The target is PTS lactose/cellobiose transporter subunit IIA: MNSPEYLEAIMGLIMYGGEAKGFASQAIRAAKEGRIDEAEQLLQDATASLNIAHKSQTQLLAKEASGESVELSLLMVHGQDHLMNALTFIDLAKEFVDLYKQIG

The starting antibody Fv, with VH and VL each numbered sequentially: VH: QVQLVQSGAEVKKPGSSVKVSCKASGGSLSRYAIHWVRQAPGQGLEWMGEIVPRYGLTDYNQRFKGRVTITADESTSTAYMELSSLRSEDTAVYYCAREPFNTLAHYLDIWGQGTLVTVSS VL: DIVMTQTPLSLSVTPGQPASISCRSSQSLLDLGGYTYLHWYLQKPGQSPQLLIYEVSKRASGVPDRFSGSGSGTDFTLKISRVEAEDVGVYYCMQGLAGPWTFGQGTKLEIK

Predicted structure:
């Protein structure tokens, strides 16, 4: 449970998932203010951060595939929540940017 | 579009190190990862590791534990792979390849031309 | 490590005939987000590998529609509906779900 690799993976989920949401939020704001090119670049940055959070999750999956038991913890659940929330938020942010692009 | 151009072939002695460069033309490194894959003569493909240049994040195949170092220089759009303590079984073609981040795809869409590294006495 | 097993390892095909290559992973390549990280590469003689199929069934840019991919979970198939001379080379499946990323052993396709 407390291996450095396990904690690092969980922290990656939290940190890069949060960063992904931050970029997506900035994209919505930029689009709302008429800066569509900047908004689209920020969405790409958000997707890149989400990809990195995914890599943290796959590190844990690799441990299970090797036969190592991966214990469930509240911190692990919290990390997974960050990843899933970021995924959904980015999908919605893309729709908001498209909407502002259409009405502007 | 993006091309990956690698440094030229090298001949090395056992125990030495080699550093292969991989220059990306046509874009910034900020939105993809660079991976290194090698292929010994007549053999299949073996993943060595990756770098996410924007964050300096690396991941290595444990098979090479302690012998491989992957770095990147965003200002020159160039990634590097250094393999130390070379052995004859490290004779291989070394490829760099790009993982795009425009989706959650985790695949290698563009490959360099390969760099032959020959390790011989 | 996720083990990727290809069958057959060698395939000799008369031009114009179909070909089929199987790839099996030691665990499911589907993640919680619904993505399947199974990809196919072709290495033509004397060349670098090139992306052929990504995410099981999506053709890379410039890849003819005679190439198709299918499968799910742990079992995947690459099909060539009508083999042509330029299709010779070694085909590799690869998983991108978990590090270390791993390739199948390769399937060498030759024209009979």
């Amino acid at each position: 449970m407390n291996s450095p690799e396990y904690l690092e993976a969980i922290m990656g989920l939290i940190m890069y998932g949060g960063e992904a949401k931050g970029f997506a939020s900035q994209a919505i704001r930029a689009a709302k203010e008429g800066r569509i090119d900047e908004a689209e670049q920020l969405l790409q940055d958000a997707t890149a951060s989400l990809n990195i959070a995914h890599k943290s999750q796959t590190q844990l999956l690799a441990k299970e595939a090797s036969g190592e038991s991966v214990e469930l913890s509240l911190l692990m659940v919290h990390g997974q929540d960050h990843l899933m929330n970021a995924l959904t938020f980015i999908d919605l942010a893309k729709e908001f940017v498209d909407l502002y692009k259409q009405i502007g | 579009q993006v091309q990956l151009v690698q440094s030229g072939a090298e001949v090395k002695k056992p125990g030495s190190s080699v550093k292969v460069s991989c220059k990306a033309s046509g874009g910034s490194l900020s939105r993809y990862a660079i991976h290194w894959v090698r292929q010994a003569p007549g053999q299949g493909l073996e993943w060595m590791g990756e770098i996410v240049p924007r964050y300096g994040l690396t991941d290595y195949n444990q098979r090479f534990k302690g012998r491989v170092t992957i770095t990147a220089d965003e200002s020159t759009s160039t990634a590097y792979m250094e393999l130390s303590s070379l052995r004859s079984e490290d004779t291989a073609v070394y490829y760099c390849a790009r993982e795009p981040f425009n989706t959650l795809a985790h695949y290698l869409d563009i490959w360099g031309q390969g760099t032959l590294v020959t390790v011989s006495s | 490590d996720i083990v990727m097993t290809q069958t057959p390892l060698s395939l000799s095909v008369t031009p114009g005939q179909p070909a089929s290559i199987s790839c099996r992973s030691s665990q499911s390549l589907l993640d919680l987000g619904g993505y399947t990280y199974l990809h196919w590469y072709l290495q033509k003689p004397g060349q670098s590998p090139q992306l052929l199929i990504y995410e099981v069934s999506k053709r890379a840019s410039g890849v003819p529609d005679r190439f198709s991919g299918s499968g799910s979970g742990t079992d995947f198939t690459l099909k060539i509906s009508r083999v042509e001379a330029e299709d010779v080379g070694v085909y590799y499946c690869m998983q991108g779900l978990a590090g270390p990323w791993t390739f199948g052993q390769g399937t060498k396709l030759e024209i009979k």

All structures and effects on binding described here are computed rather than measured.

## VH S30->R

Problem: What does VH S30->R, in CDR-H1, do to predicted binding?

Solution: It is predicted to be advantageous. Serine has no consistent partner, whereas the long, positively charged arginine forms a salt bridge with target D45. Neighboring VH R31 trades packing against target Q41 for a hydrogen bond. The substitution joins the parent sequence, the best design so far.

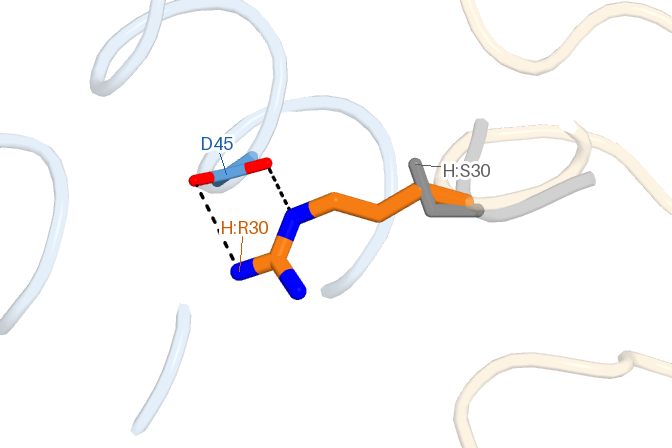
VH S30->R beside target D45, with the old side chain gray, the new one orange and target residues blue. These views use one predicted model apiece and draw its polar contacts as dashes; some don't hold up in repeat predictions, and the text doesn't count them.

## VL A98->S

Problem: How does adding a hydroxyl to CDR-L3 with VL A98->S fare?

Solution: The variant is predicted to bind worse. Alanine rests against target Q59, but the serine variant cannot be placed reliably, so its contacts offer no explanation. Alanine stays.

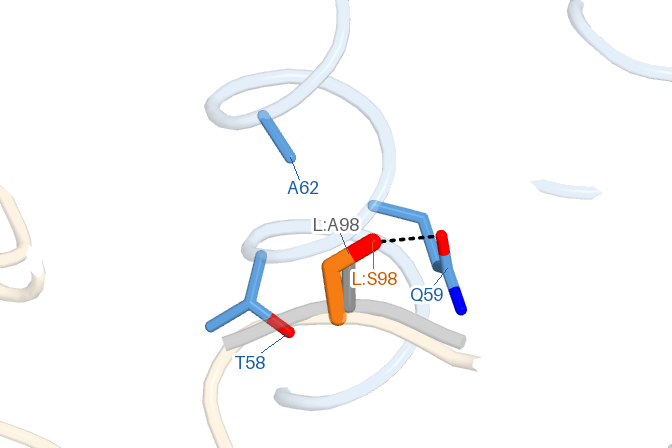
VL A98->S with target T58, Q59 and A62.

## VH Y55->L

Problem: What follows from VH Y55->L in CDR-H2?

Solution: Predicted binding is reduced. Leucine still meets target Y16 and I52, but loses tyrosine's packing against target E19 and its hydrogen bonds to E19 and S49. This partly polar site probably needs more than a hydrophobic group, and tyrosine is retained.

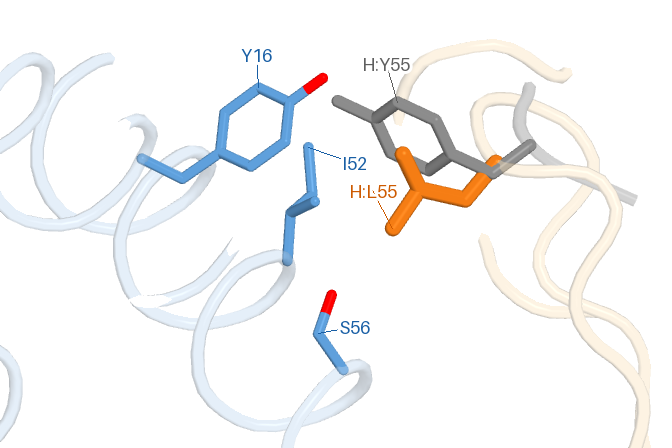
VH Y55->L with target Y16, I52 and S56, the old binder overlaid on the new pose.

## VL L97->N

Problem: How does VL L97->N, a polar replacement in CDR-L3, compare?

Solution: It is inferior by the score. Leucine lies against target T58 and A62 and hydrogen-bonds to T58 through its backbone. Asparagine only grazes T58, suggesting that an amide suits this patch poorly. Leucine remains.

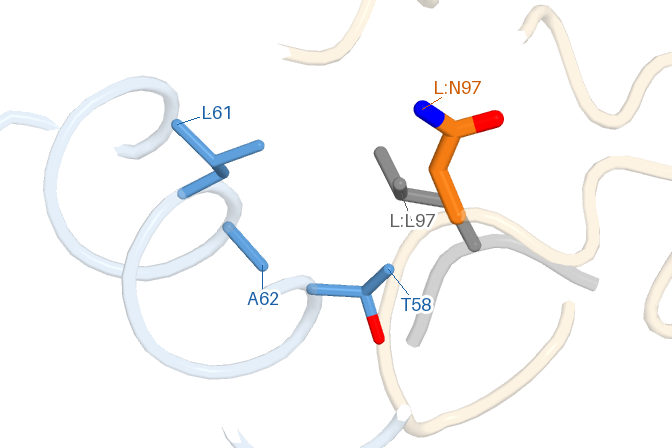
VL L97->N near target T58, L61 and A62.

## VL Q27->L

Problem: What happens when VL Q27->L makes this CDR-L1 position nonpolar?

Solution: Predicted binding is improved, and leucine is carried forward. Glutamine touches target A65 and hydrogen-bonds to the backbone of target A62. Leucine gives up that bond but covers target A62, A65 and S66, whose small side chains may let it sit close to the helix.

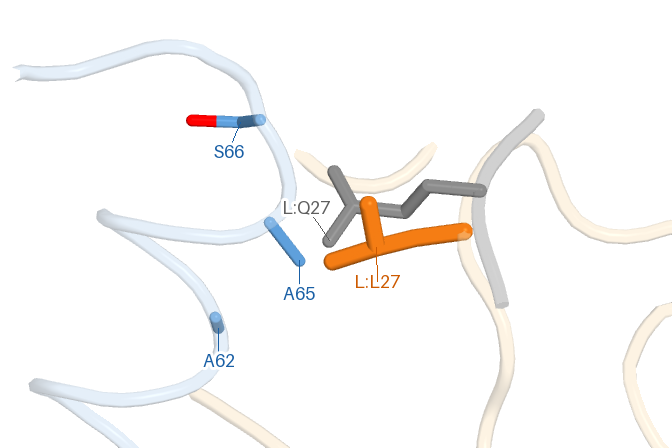
VL Q27->L with target A62, A65 and S66.

## VH F101->E

Problem: What is the effect of VH F101->E in CDR-H3?

Solution: It is predicted to be severely damaging and is dropped. Phenylalanine nestles against target A48, N51 and I52. Burying a charge there is plausibly costly, although the variant yields no trustworthy structure to confirm this.

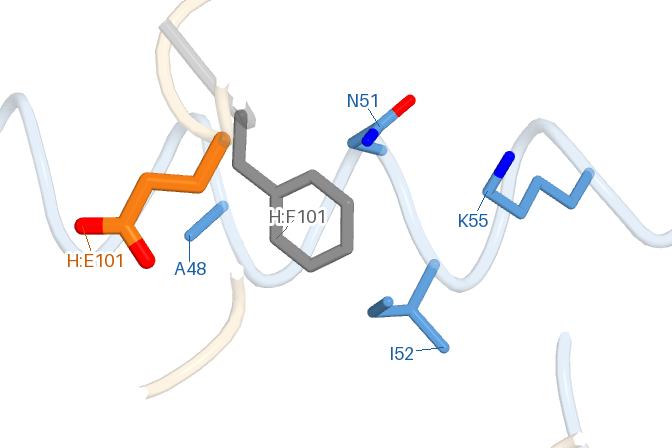
VH F101->E with target A48, N51, I52 and K55.

## VH F101->L

Problem: And what about VH F101->L at the same position?

Solution: This variant is a better predicted binder and becomes the parent sequence. Leucine loses contact with target I52, keeps target A48 and N51, and adds a backbone hydrogen bond to N51. A somewhat smaller hydrophobic group may let the loop settle more favorably.

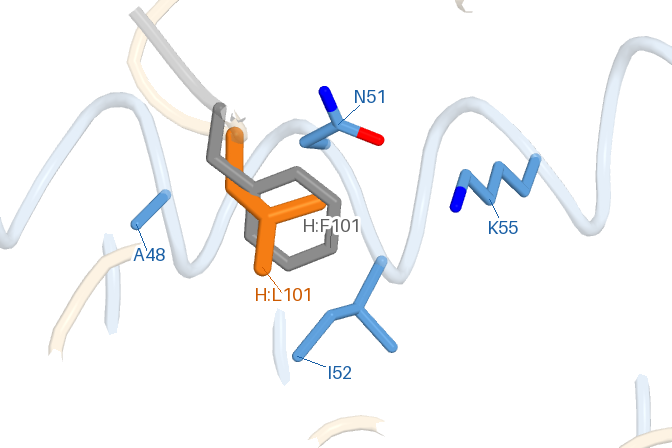
VH F101->L with target A48, N51, I52 and K55.

## VH L101->A

Problem: What does shortening that side chain with VH L101->A do?

Solution: It reduces predicted binding, so leucine stays. Alanine reaches target A48 but no longer N51, which also loses its bond to the VH T103 backbone. New bonds to target N51 from VH E99 and H106 apparently fail to compensate.

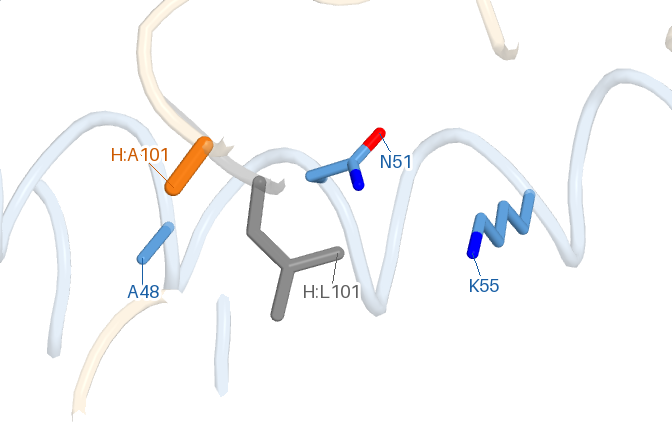
VH L101->A near target A48, N51 and K55.

## VL L27->Q

Problem: How does the reversal VL L27->Q fare in the current parent sequence?

Solution: Predicted binding is essentially unchanged. Glutamine exchanges packing against target A62 and A65 for a hydrogen bond to the A62 backbone. Leucine is kept, though its earlier advantage may depend on the surrounding sequence.

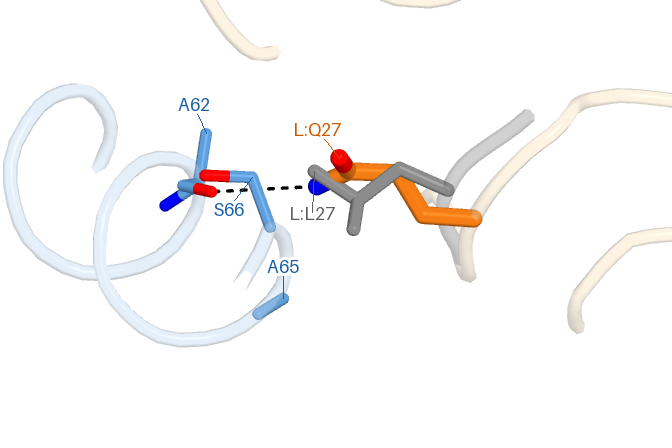
VL L27->Q with target A62, A65 and S66.

## VL L97->F

Problem: What comes of placing a ring in CDR-L3 with VL L97->F?

Solution: It is predicted to be tolerated, but is not adopted. Phenylalanine preserves leucine's contacts with target T58 and A62 and adds target L61, while VH H106 loses contact with target T58. Taken with the asparagine result, this suggests that nonpolar character matters more than extra bulk.

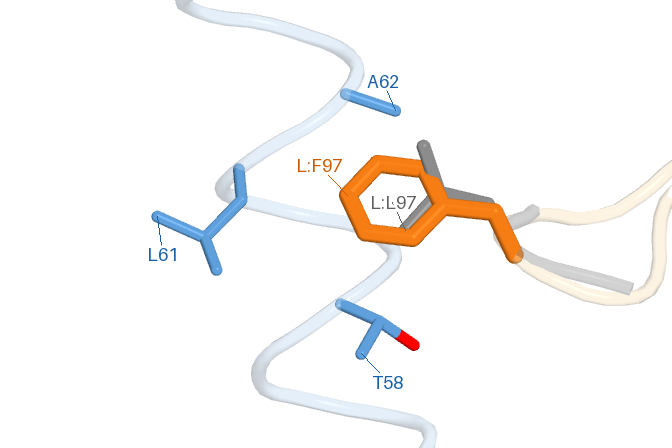
VL L97->F near target T58, L61 and A62.

## VH R31->K

Problem: VH R31->K swaps one positive residue for another in CDR-H1. What is the result?

Solution: The variant is a poorer predicted binder, and arginine remains. Lysine keeps a hydrogen bond to target Q41 and contact with target Q44. It loses the salt bridge to target D45, the bond to the Q41 backbone and contact with target A48. Arginine's broad guanidinium group probably serves several partners in a way that a single amine cannot.

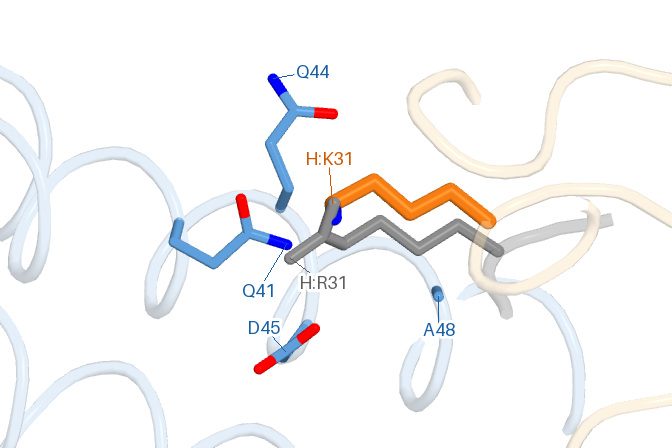
VH R31->K with target Q41, Q44, D45 and A48.

## VH V52->I

Problem: What does one extra carbon in CDR-H2, from VH V52->I, do?

Solution: Predicted binding stays about level. Isoleucine sits against target I52, which valine only brushes. Meanwhile VH H106 gains a bond to target N51 and loses contact with target T58. Valine is retained.

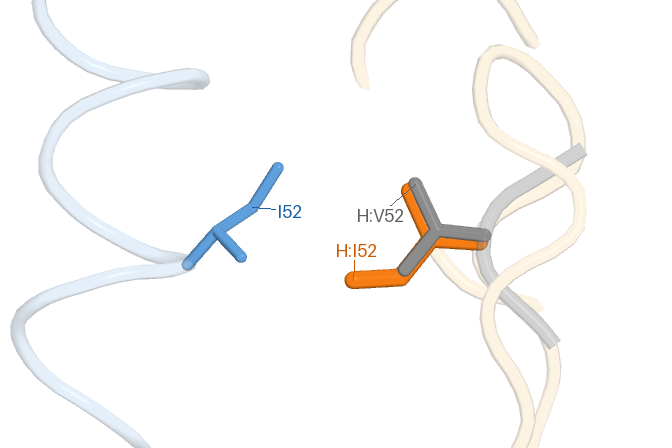
VH V52->I beside target I52.

## VL G33->L

Problem: How does adding a side chain to CDR-L1 with VL G33->L turn out?

Solution: The variant is superior by the score and becomes the parent sequence. Glycine makes no lasting contact, whereas leucine reaches target M84 and L87. Covering these two hydrophobic residues likely accounts for the gain.

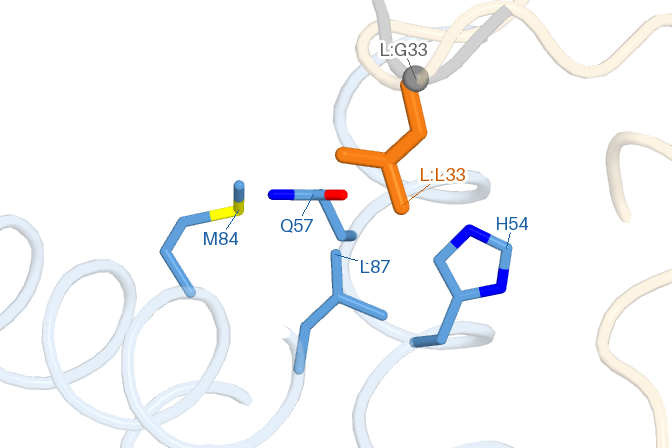
VL G33->L with target H54, Q57, M84 and L87.

## VH V52->I with VL L33

Problem: What does VH V52->I do now that VL L33 is present?

Solution: It is again predicted to be tolerated, without benefit. This time both valine and isoleucine merely skim target I52, although VH H106 again gains a bond to target N51. Valine stays.

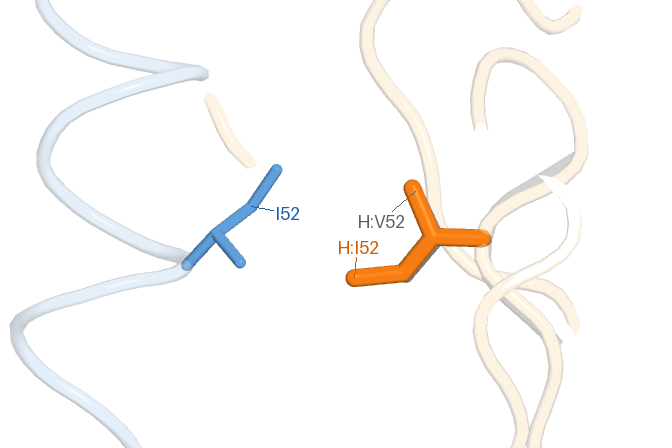
VH V52->I beside target I52.

## VL Y37->H

Problem: What follows from a smaller ring in CDR-L1, through VL Y37->H?

Solution: The variant is predicted to bind better, and histidine is carried forward. Tyrosine hydrogen-bonds to target H54 and leans on both H54 and T58, which histidine hardly reaches, so direct contacts do not explain the gain. The smaller ring may instead make room for CDR-H3: VH L104 gains a backbone bond to target H54, and VH H106 now touches target H54 and bonds to target N51. Some other contacts lapse, including the VH L101 backbone bond to target N51.

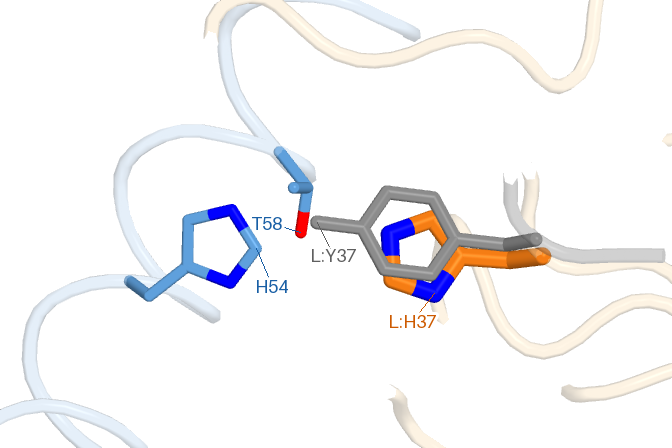
VL Y37->H with target H54 and T58.

## VH N102->D

Problem: How does turning an amide into an acid with VH N102->D, in CDR-H3, compare?

Solution: The score is about the same. Asparagine hydrogen-bonds to target Q44, while aspartate makes only glancing contact with target Q44, T47 and A48. VH R31 picks up a bond to target Q44, perhaps offsetting the loss. Asparagine is kept.

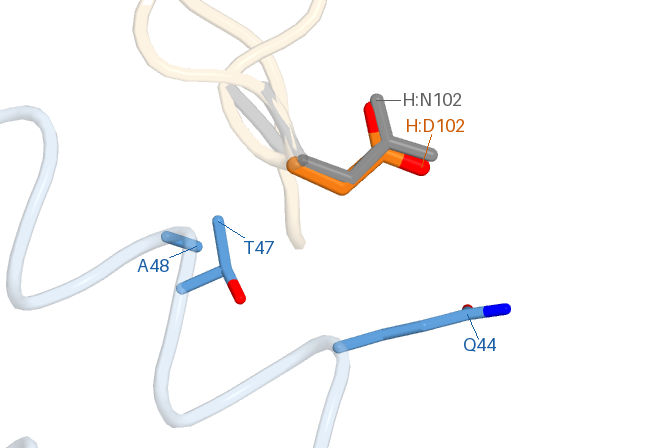
VH N102->D near target Q44, T47 and A48.

## VL G99->E

Problem: What happens when VL G99->E adds a charge to CDR-L3?

Solution: Predicted binding is effectively unchanged, and glycine remains. Both residues bond to target Q59 through the backbone, which may be why the side chain matters little, even though VL A98 loses its contact with target Q59.

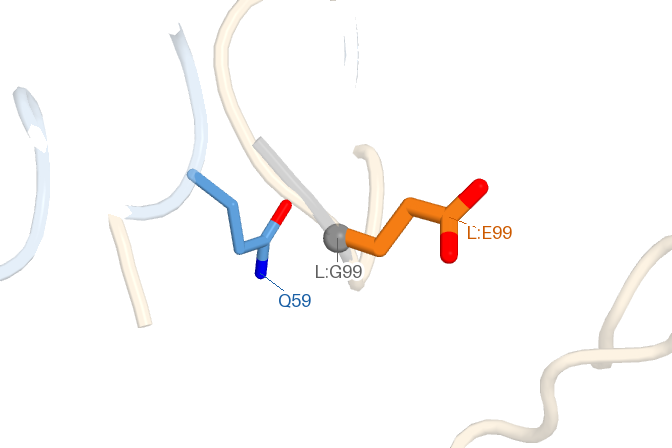
VL G99->E beside target Q59.

## VH A33->T

Problem: What is the effect of VH A33->T in CDR-H1?

Solution: It is predicted to be neutral, so alanine stays. Alanine scarcely reaches target K55, and threonine only grazes target I52 and K55. Added contacts from VH R31 to target Q44 and from VH V52 to target I52 bring no evident gain.

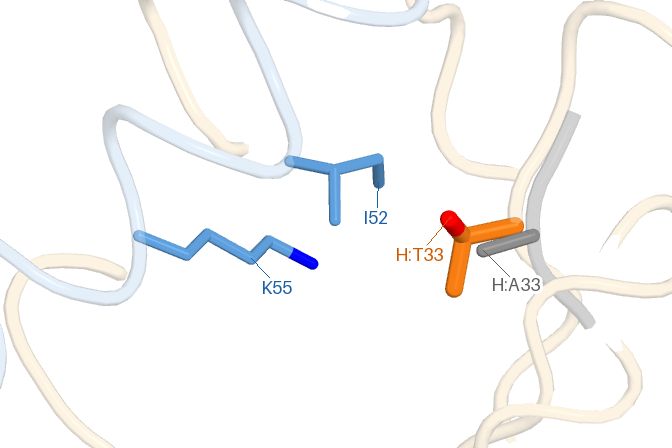
VH A33->T near target I52 and K55.

## What the predictions favor

The best design carries VH S30->R + VH F101->L + VL Q27->L + VL G33->L + VL Y37->H. It is predicted to bind far better than the start, with a confidently modelled interface.

Its sequence is: VH: QVQLVQSGAEVKKPGSSVKVSCKASGGSLRRYAIHWVRQAPGQGLEWMGEIVPRYGLTDYNQRFKGRVTITADESTSTAYMELSSLRSEDTAVYYCAREPLNTLAHYLDIWGQGTLVTVSS VL: DIVMTQTPLSLSVTPGQPASISCRSSLSLLDLLGYTHLHWYLQKPGQSPQLLIYEVSKRASGVPDRFSGSGSGTDFTLKISRVEAEDVGVYYCMQGLAGPWTFGQGTKLEIK

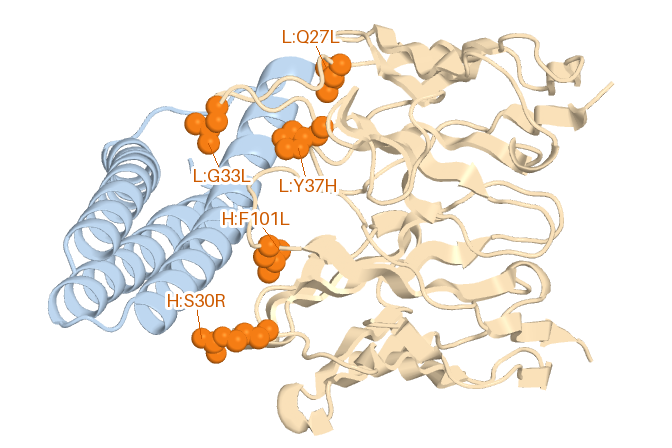
The final complex, with the target pale blue, the binder pale orange and side chains that differ from the start as orange spheres.

The predictions favor matching the target's charges. Arginines at VH 30 and 31 pair with target D45, while VH E50 and E99, not varied here, pair with target K55. Tyrosine at VH 55 supplies both a ring for target Y16 and I52 and hydrogen bonds for target E19 and S49.

Elsewhere they favor leucine-sized nonpolar side chains against the target's helices: VH 101 at A48 and N51, VL 97 at T58, VL 33 at M84 and L87 and, less decisively, VL 27 at A62 to S66. Histidine is preferred to tyrosine at VL 37, with VH L104 and H106 engaging target N51 and H54.

The substitutions tried at VH 33, 52 and 102 and VL 99 make little predicted difference. The predictions argue against lysine at VH 31, leucine at VH 55, asparagine at VL 97, serine at VL 98, and alanine or, above all, glutamate at VH 101.